Reading a designed binder one swap at a time: a minibinder against a major tropism determinant N-terminal domain-containing protein

The target is a major tropism determinant N-terminal domain-containing protein from Bacteria, and the sequence shown may be only one domain of it: MSEIKIRRRSRDLPITLSTATASATTIRMEDFAGGVVELGTMSTNATSLQMWGASTDTGPYRRVYKTDGSVADITLAPSTTDGRIYALPDEVFALQFLRVVSATTNSTGTVGIVTLKS

The binder is a helical minibinder of 93 residues, and the first incumbent is this starting design: SEEEKLKKALDKIIELLERVLPLFEQQGMTEVANELKFPIRMVKRMFGQESIEEALEAVKDFPMKNMSPKYRRPFEKEWNELMREFRQQLHHQ

The two are predicted to dock like this:
Amino acid sequence: MSEIKIRRRSRDLPITLSTATASATTIRMEDFAGGVVELGTMSTNATSLQMWGASTDTGPYRRVYKTDGSVADITLAPSTTDGRIYALPDEVFALQFLRVVSATTNSTGTVGIVTLKS
Amino acid sequence: SEEEKLKKALDKIIELLERVLPLFEQQGMTEVANELKFPIRMVKRMFGQESIEEALEAVKDFPMKNMSPKYRRPFEKEWNELMREFRQQLHHQ
């Protein structure tokens, strides 16, 4: 809700990782300019998170690419002893809707927190 | 207070989750126990946020994927009872 005060907004959302875009949590990106995803300890065999974007909440969802033609993925640094925080790629903040999908099945079911900031 | 009642209902769910940790550790499943710690912390951090119910639903299945079948049903039964109480407090307001 907008007020008379400074307009810093924050949204925390739970996500559960899977390899299926259709079942991934839909994240509304409107009004946010930055964010992170935090994951707990997990298998070191996990490799990356894929960013999928859409103009409506039901899609269609398309893989997000950078202007240099490479995918706008998050490269994971998984640890069995520590959680990690990863910055969301800048490219996702132009989207209306985002889904975050793991590249590998070994991370399926891992719970994370997405934090968005305006 | 209503907030105190809601907090107590959440604490019971957290206590259920925390009781599962030593079961995994006793069976030598240290990685599984460690993986459960973050979901527990997430639920605690999200108290008072709109997404608390989604967070709880996301966490529910995590311990069950590594439980023997004998323990899954008692856990799920207790989980469902505690969630019903939590939802009653959450939506009563």

The face of the target considered here is built mostly from strands, which supply Arg11, Asp12, Leu13, Pro14, Thr16, Glu38, Gly109, Val111, Gly112 and Ile113. Loops add Gly40, Thr41, Met42 and Ser43. Much of this surface is apolar, with Leu13, Pro14, Val111 and Ile113 offering greasy side chains. Asp12 and Glu38 bring negative charge, and Arg11 brings positive charge.

The structures are computed, and so is every verdict on binding, which reflects how well a structure prediction model rates the interface; nothing here is measured. Each mutant is built on the incumbent, the best design so far, and replaces it only if it is predicted to bind better. For the starting design the model gives no dependable placement on the target, so its contacts cannot be listed. Where that holds for a mutant too, any reason offered rests on the side chains alone.

The first mutant is p.Glu35Met + p.Gln49Arg, one swap in helix 2 of the binder and one in the loop that follows it. In this model, the pair appears to leave the binder worse at binding the target, and the starting design remains the incumbent. Met35 trades a negative charge for an apolar chain, while Arg49 adds a positive charge to a neutral position. The placement is uncertain before and after, and the two swaps come together, so the loss cannot be assigned to either.

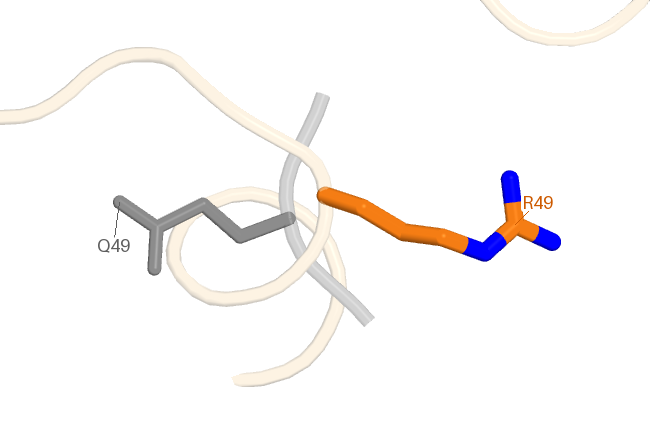
Close-up of p.Gln49Arg, with the old side chain gray, the new one orange and the old binder laid onto the new pose; no target residue is close enough to be drawn. These views use one predicted model apiece and draw its polar contacts as dashes; the description keeps to bonds found in a majority of the models.

Next comes p.Phe38Tyr + p.Met42Tyr, both in helix 2 and one helical turn apart. The interaction between the target and this variant suffers, according to the prediction, and the incumbent stays. Both swaps add a hydroxyl group: Tyr38 keeps the aromatic ring of phenylalanine, whereas Tyr42 replaces a flexible chain with a rigid ring. A likely reason is that the added polarity suits these positions poorly, though no trustworthy contacts are available to confirm it.

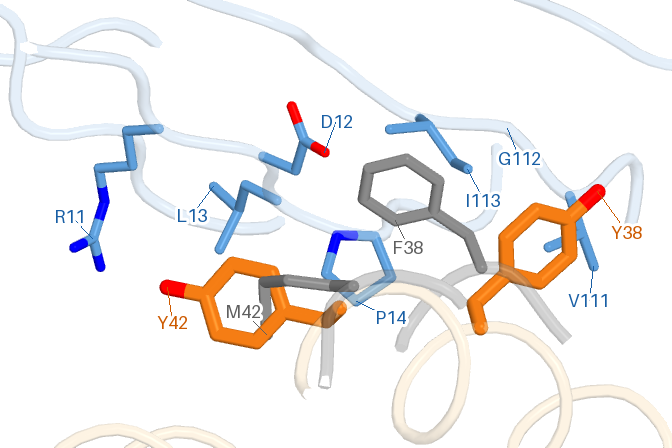
Close-up of p.Phe38Tyr + p.Met42Tyr, with the old binder laid onto the new pose and target residues including Asp12, Pro14, Val111 and Ile113 drawn.

The following mutant is p.Phe38Met + p.Lys65Ile, which returns to position 38 in helix 2 and adds a swap in helix 3. It is binding to the target that is assessed, and the variant is predicted to bind less strongly than the incumbent, which is kept. Met38 remains apolar but gives up the aromatic ring, and Ile65 removes a positive charge. Losing the ring may matter, but the partner swap clouds the reading and the pose is again too uncertain to consult.

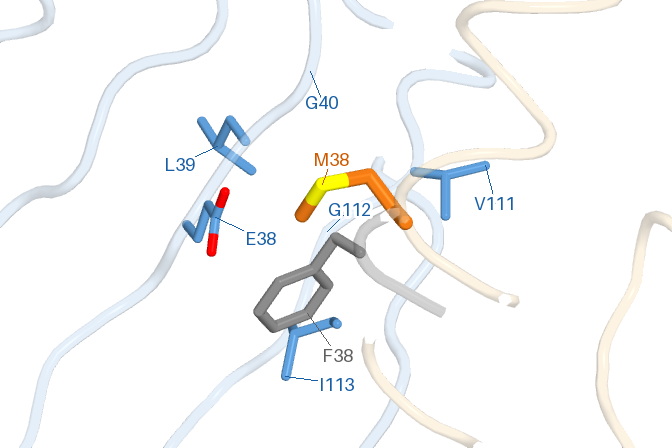
Close-up of p.Phe38Met, with the old binder laid onto the new pose and target residues including Glu38, Gly40, Val111 and Ile113 drawn.

A single swap follows, p.Ala55Val in helix 3. If it is introduced into the binder, binding to the target is expected to weaken, so the incumbent is unchanged. Valine is larger than alanine and branched close to the backbone, a shape that helices generally accommodate less well. That extra bulk is a plausible cause, and here no second swap shares the blame, but neither pose is firm enough to show what the side chain meets.

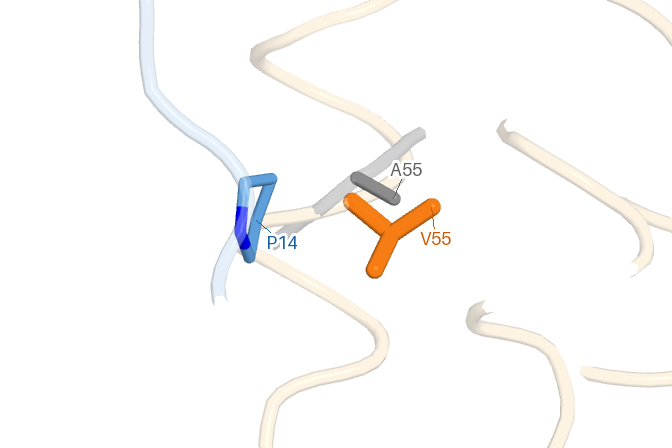
Close-up of p.Ala55Val, with target residue Pro14 drawn.

The next mutant, p.Gln49Lys + p.Phe62Ser, pairs the loop position after helix 2 with a position in helix 3. In this model, it appears to leave the binder worse at binding the target, and the incumbent holds. Lys49 adds a positive charge, while Ser62 replaces a large aromatic side chain with a small polar one. The lost apolar bulk at 62 could well be costly, but the pairing leaves the share of each swap open, and there are no reliable contacts to compare.

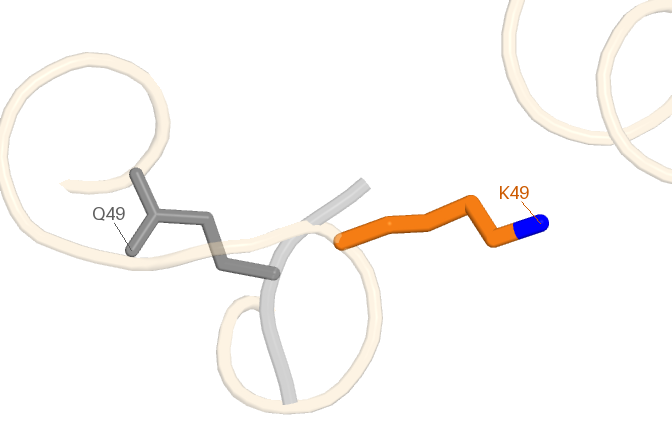
Close-up of p.Gln49Lys, with the old binder laid onto the new pose; no target residue is close enough to be drawn.

Then p.Phe38His + p.Ala58Glu puts a third alternative at position 38 of helix 2 and a charged side chain in helix 3. The interaction between the target and this variant suffers in the prediction, leaving the incumbent in place. His38 is still aromatic but more polar than phenylalanine, and Glu58 is both longer than alanine and negatively charged. Tyrosine, methionine and histidine each give up either the apolar character or the aromatic ring of Phe38, which may be why every mutant carrying one falls short. Each came with a partner, so this remains an inference.

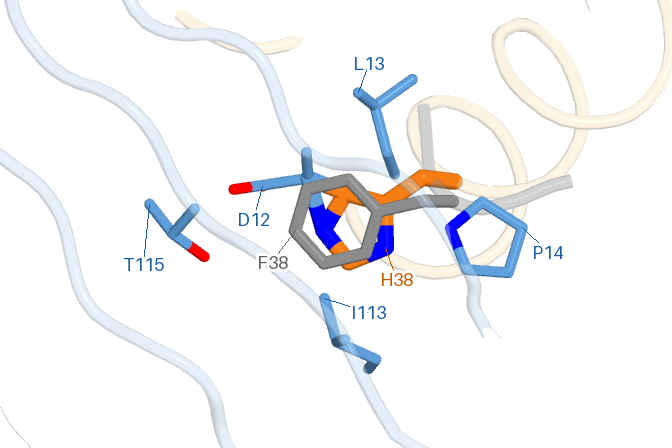
Close-up of p.Phe38His, with the old binder laid onto the new pose and target residues including Asp12, Pro14 and Ile113 drawn.

In p.Met42Leu + p.Glu54Gly, the first swap is conservative and sits in helix 2, while the second strips a side chain from helix 3. It is binding to the target that is assessed, and this variant is predicted to bind less strongly than the incumbent, which survives. Leu42 is apolar like methionine but shorter and branched. Gly54 removes a charge and, since glycine is flexible, may loosen the helix. Either could contribute, and the uncertain poses cannot separate them.

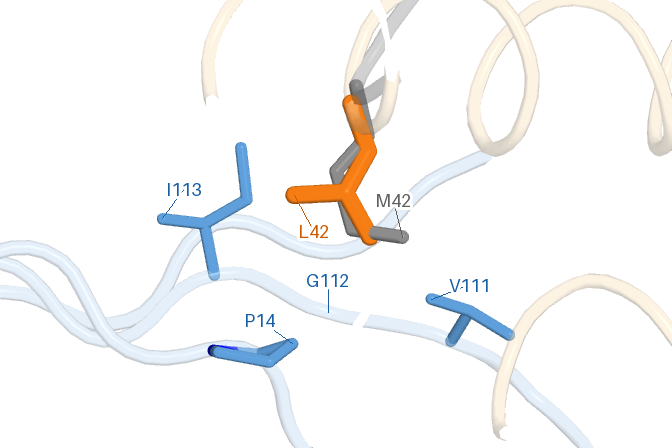
Close-up of p.Met42Leu, with target residues Pro14, Val111, Gly112 and Ile113 drawn.

Position 42 in helix 2 is now tested alone with p.Met42Glu. If this swap is introduced into the binder, binding to the target is predicted to weaken, and the incumbent is retained. Glutamate has a chain of roughly similar length to methionine but ends in a negative charge. The likeliest explanation is that the charge is unwelcome at a position that favors an apolar side chain, although no dependable contacts exist to show it.

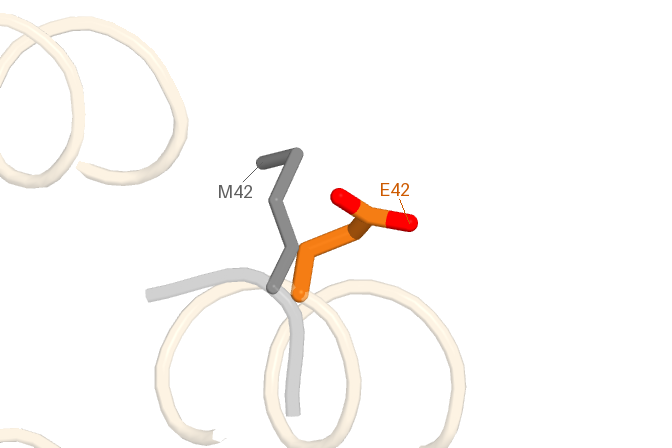
Close-up of p.Met42Glu, with the old binder laid onto the new pose; no target residue is close enough to be drawn.

Two helix 2 positions change in p.Met42Phe + p.Arg45Lys. In this model, the double swap appears to leave the binder worse at binding the target, so the incumbent carries on. Phe42 is apolar but bulkier and more rigid than methionine, and Lys45 keeps the positive charge of arginine on a differently shaped group. Tyrosine, leucine, glutamate and phenylalanine at 42 all lack methionine's long, flexible, apolar chain, which is one reading that fits the whole series.

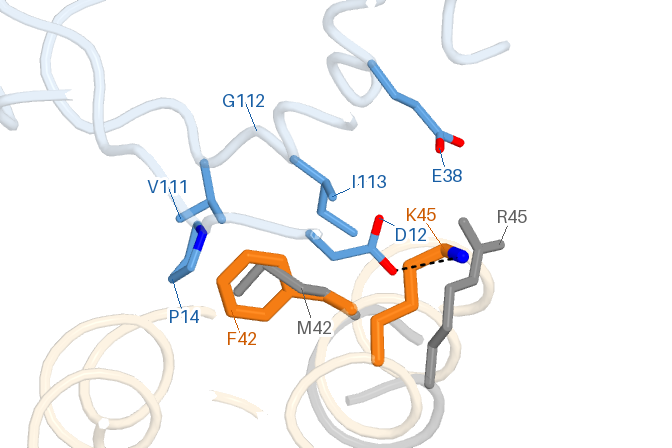
Close-up of p.Met42Phe + p.Arg45Lys, with target residues including Asp12, Pro14, Glu38 and Ile113 drawn.

The next mutant is p.Glu31Met + p.Arg45Ala, with both positions in helix 2. The interaction between the target and this variant suffers, by the model's estimate, and the incumbent stays. Met31 removes a negative charge, and Ala45 removes both the positive charge and most of the length of arginine. Losing that reach and charge at 45 may hurt, but the swap at 31 is not isolated, and the placement remains unclear.

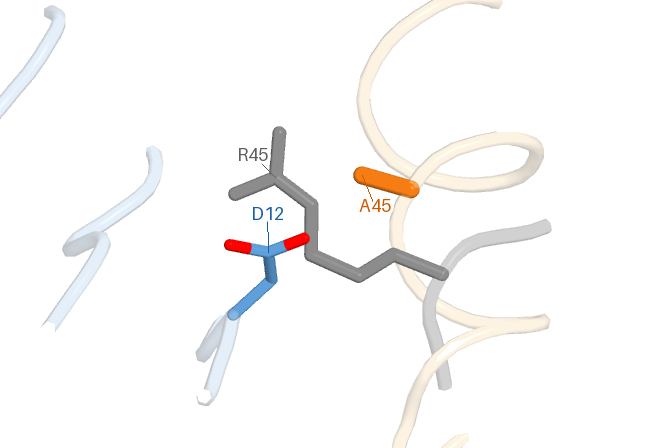
Close-up of p.Arg45Ala, with the old binder laid onto the new pose and target residue Asp12 drawn.

Next is p.Pro63Val, alone in helix 3. It is binding to the target that is assessed, and the variant is predicted to bind far more strongly than the incumbent; p.Pro63Val is carried forward. The model now places the complex with confidence, yet Val63 itself has no lasting contact with the target. The gain is therefore probably indirect. Proline cannot make the usual backbone hydrogen bond within a helix and valine can, so a better-formed helix 3 is a reasonable inference.

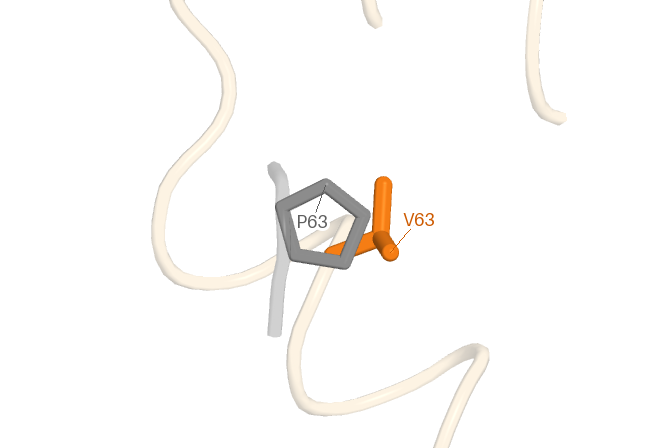
Close-up of p.Pro63Val; no target residue is close enough to be drawn.

On this new incumbent, p.Glu54Tyr + p.Phe62Pro alters two more positions in helix 3. If the pair is introduced, binding to the target is predicted to weaken greatly, and the incumbent remains. Before the change, the binder's Glu54 lies against the target's Pro14 and its Phe62 against Val111. Afterwards the model no longer finds a reliable placement, so neither contact can be counted on. Pro62 removes the aromatic surface and may also disturb the helix, but Tyr54 changes alongside it and the damage cannot be divided.

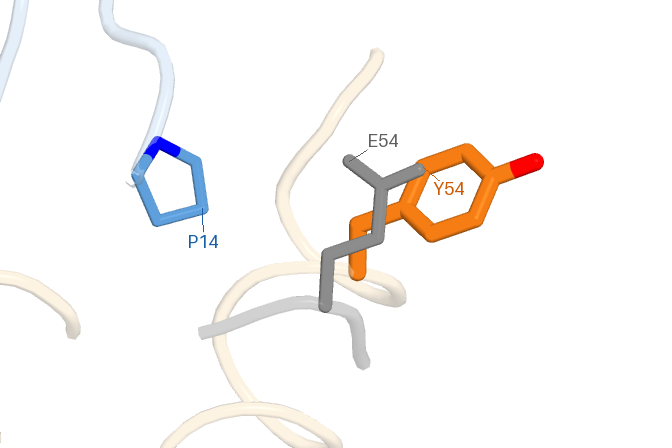
Close-up of p.Glu54Tyr, with target residue Pro14 drawn.

The mutant p.Phe47Gln swaps an aromatic residue for a polar one in the loop after helix 2. In this model, it appears to leave the binder no better or worse at binding the target, so the incumbent is kept. Neither Phe47 nor Gln47 holds a lasting contact with the target, which fits the flat result. One contact does lapse nearby, that of the binder's Arg45 with the target's Ile113, without a visible penalty.

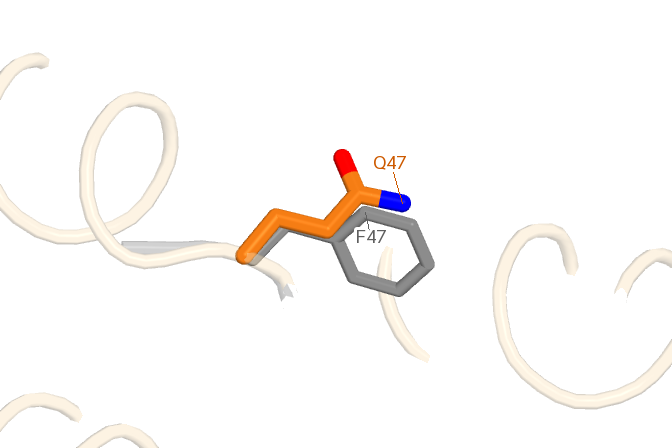
Close-up of p.Phe47Gln; no target residue is close enough to be drawn.

In p.Glu35Gln + p.Lys44Glu, both swaps are in helix 2: one removes a negative charge and the other reverses a positive one. The interaction between the target and this variant benefits, the model predicts, and both swaps join the incumbent. Beforehand, Glu35 rests against the target's Met42 and hydrogen-bonds to Ser43, including its backbone. Gln35 keeps only slight contact with Thr41, Met42 and Ser43, residue 44 has no steady contact in either form, and Arg45 again loses Ile113. The contacts do not explain the gain, and neither swap is tested alone.

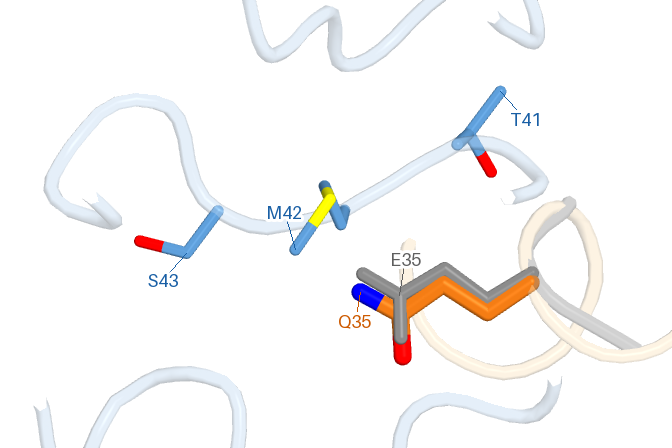
Close-up of p.Glu35Gln, with target residues Thr41, Met42 and Ser43 drawn.

Now p.Ala58Met enlarges a small side chain in helix 3. It is binding to the target that is assessed, and the variant is predicted to bind less strongly than the incumbent, which is unchanged. Ala58 makes only light contact with the target's Pro14, Thr16 and Val111, whereas Met58 settles firmly against Pro14 and Ile15. Around it, the binder's Ser51 gives up a hydrogen bond to the backbone of Asp12 for contact with Pro14, and Phe62 loses Val111. The larger side chain probably gains its own contacts at its neighbors' expense.

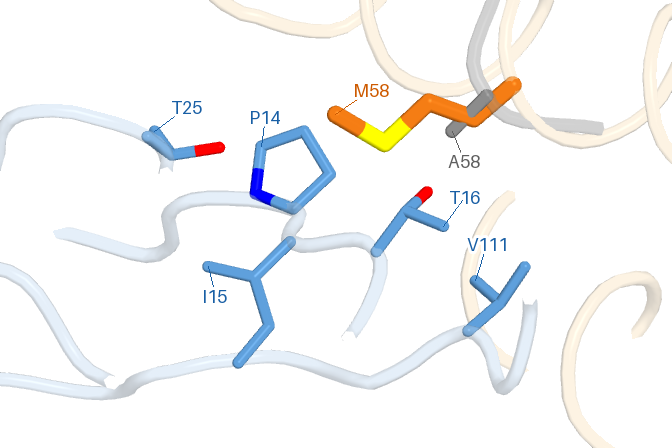
Close-up of p.Ala58Met, with target residues including Pro14, Ile15, Thr16 and Val111 drawn.

The swap p.Gly48Asp places a charged side chain in the loop between helices 2 and 3. If it is introduced into the binder, binding to the target is expected to weaken, and the incumbent stands. Neither Gly48 nor Asp48 steadily touches the target, but the neighboring Gln49 loses its hydrogen bond with the target's Asp12. Glycine allows backbone shapes that other residues resist, so the swap may be disturbing the loop.

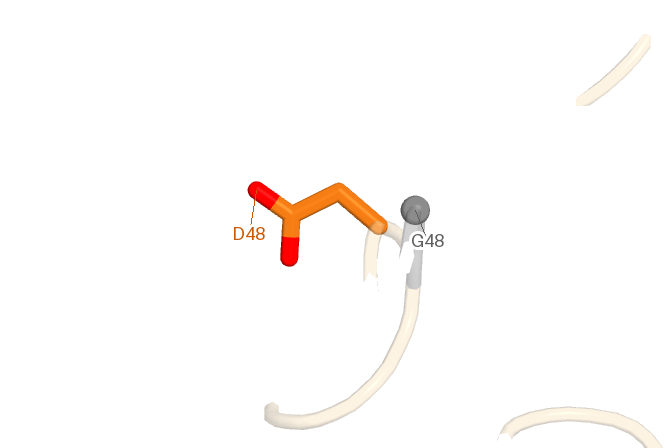
Close-up of p.Gly48Asp; no target residue is close enough to be drawn.

Next, p.Lys7Gln + p.Ser51Tyr combines a helix 1 position with one in the loop leading to helix 3. In this model, the pair appears to leave the binder better at binding the target, and both swaps are carried forward. Residue 7 has no steady contact with the target before or after. At 51, serine's hydrogen bond to the backbone of Asp12 gives way to tyrosine lying against Arg11 and Leu13. The broad aromatic side chain plausibly helps by covering more of the target, though the pair is never split.

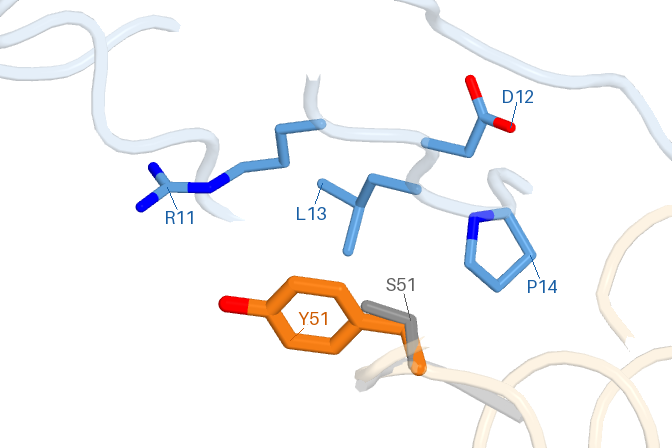
Close-up of p.Ser51Tyr, with target residues Arg11, Asp12, Leu13 and Pro14 drawn.

Two earlier swaps are now combined on the updated incumbent as p.Phe47Gln + p.Ala58Met, in the loop after helix 2 and in helix 3. The interaction between the target and this variant suffers badly in the prediction, and the incumbent remains. Residue 47 still has no steady target contact. Met58 again settles against Pro14 and Ile15, while Glu54 loses Pro14 and Phe62 loses Val111. Crowding by methionine at 58 fits both mutants that carry it, though why the loss is larger here is not settled by the contacts.

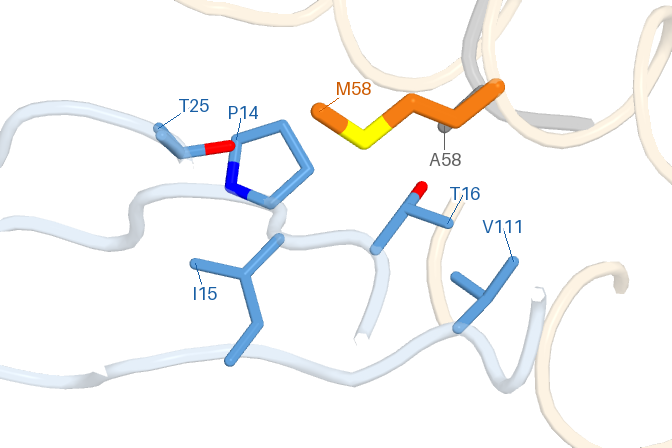
Close-up of p.Ala58Met, with target residues including Pro14, Ile15, Thr16 and Val111 drawn.

Finally p.Gly48Asp is tried again, this time with Tyr51 already present in the neighboring stretch of loop. It is binding to the target that is assessed, and the variant is predicted to bind less strongly than the incumbent, which is kept. Residue 48 makes no steady target contact in either form, and no other change in contacts accounts for the drop. A loop that needs glycine's freedom remains a fair inference, since the swap falls short in both settings.

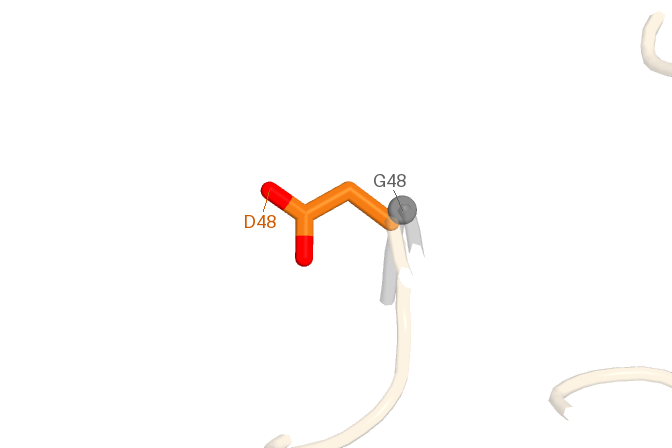
Close-up of p.Gly48Asp; no target residue is close enough to be drawn.

The best design overall is therefore the one carrying p.Lys7Gln, p.Glu35Gln, p.Lys44Glu, p.Ser51Tyr and p.Pro63Val, and it is predicted to bind far better than the starting design: SEEEKLQKALDKIIELLERVLPLFEQQGMTEVANQLKFPIRMVERMFGQEYIEEALEAVKDFVMKNMSPKYRRPFEKEWNELMREFRQQLHHQ

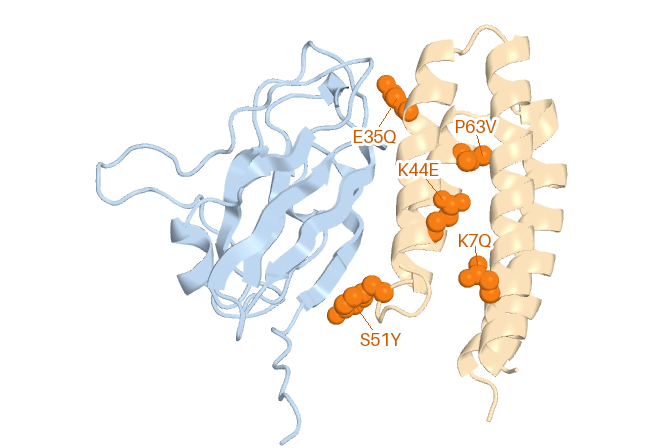
The whole final complex, with the target pale blue, the binder pale orange and the side chains that differ from the start shown as orange spheres.

What this target wants, as far as the predictions go, is an apolar ridge flanked by a few well-placed polar groups. The ridge comes mainly from helix 2 of the binder. Phe38 lies against the target's Glu38, Gly40, Gly112 and Ile113, Pro39 meets Val111, Met42 reaches Pro14, Val111 and Ile113, and Met46 covers Asp12 and Pro14. The predictions favor keeping an apolar aromatic residue at 38 and a flexible apolar chain at 42. The evidence is firmest against a negative charge at 42, since glutamate was tried there alone.

The target's acidic residues call for partners. Arg45 forms a salt bridge with Glu38 and also touches Ile113, so a long, positively charged side chain makes sense there; lysine and alanine both appeared in weaker mutants, though never alone. Gln49 hydrogen-bonds with Asp12. Arginine and lysine at 49 also appeared only in weaker pairs, so keeping glutamine is the cautious choice.

In the loop and helix 3, Tyr51 covers Arg11 and Leu13, and a broad aromatic residue looks favorable there, with the caveat that it arrived together with p.Lys7Gln. Glu54 and Ala55 rest against Pro14, and Phe62 against Val111. The predictions favor a small residue at 55 and at 58, where added bulk came with weaker binding, and a large apolar one at 62, where serine and proline both featured in weaker pairs.

Some positions matter without touching the target. The predictions favor valine over proline at 63, inside helix 3, and glycine over aspartate at 48. The paired swaps at 35 and 44 are worth keeping together, since their separate effects are unknown. The main things to avoid are charge within the apolar ridge, bulk where helix 3 runs close to the target, and proline within that helix.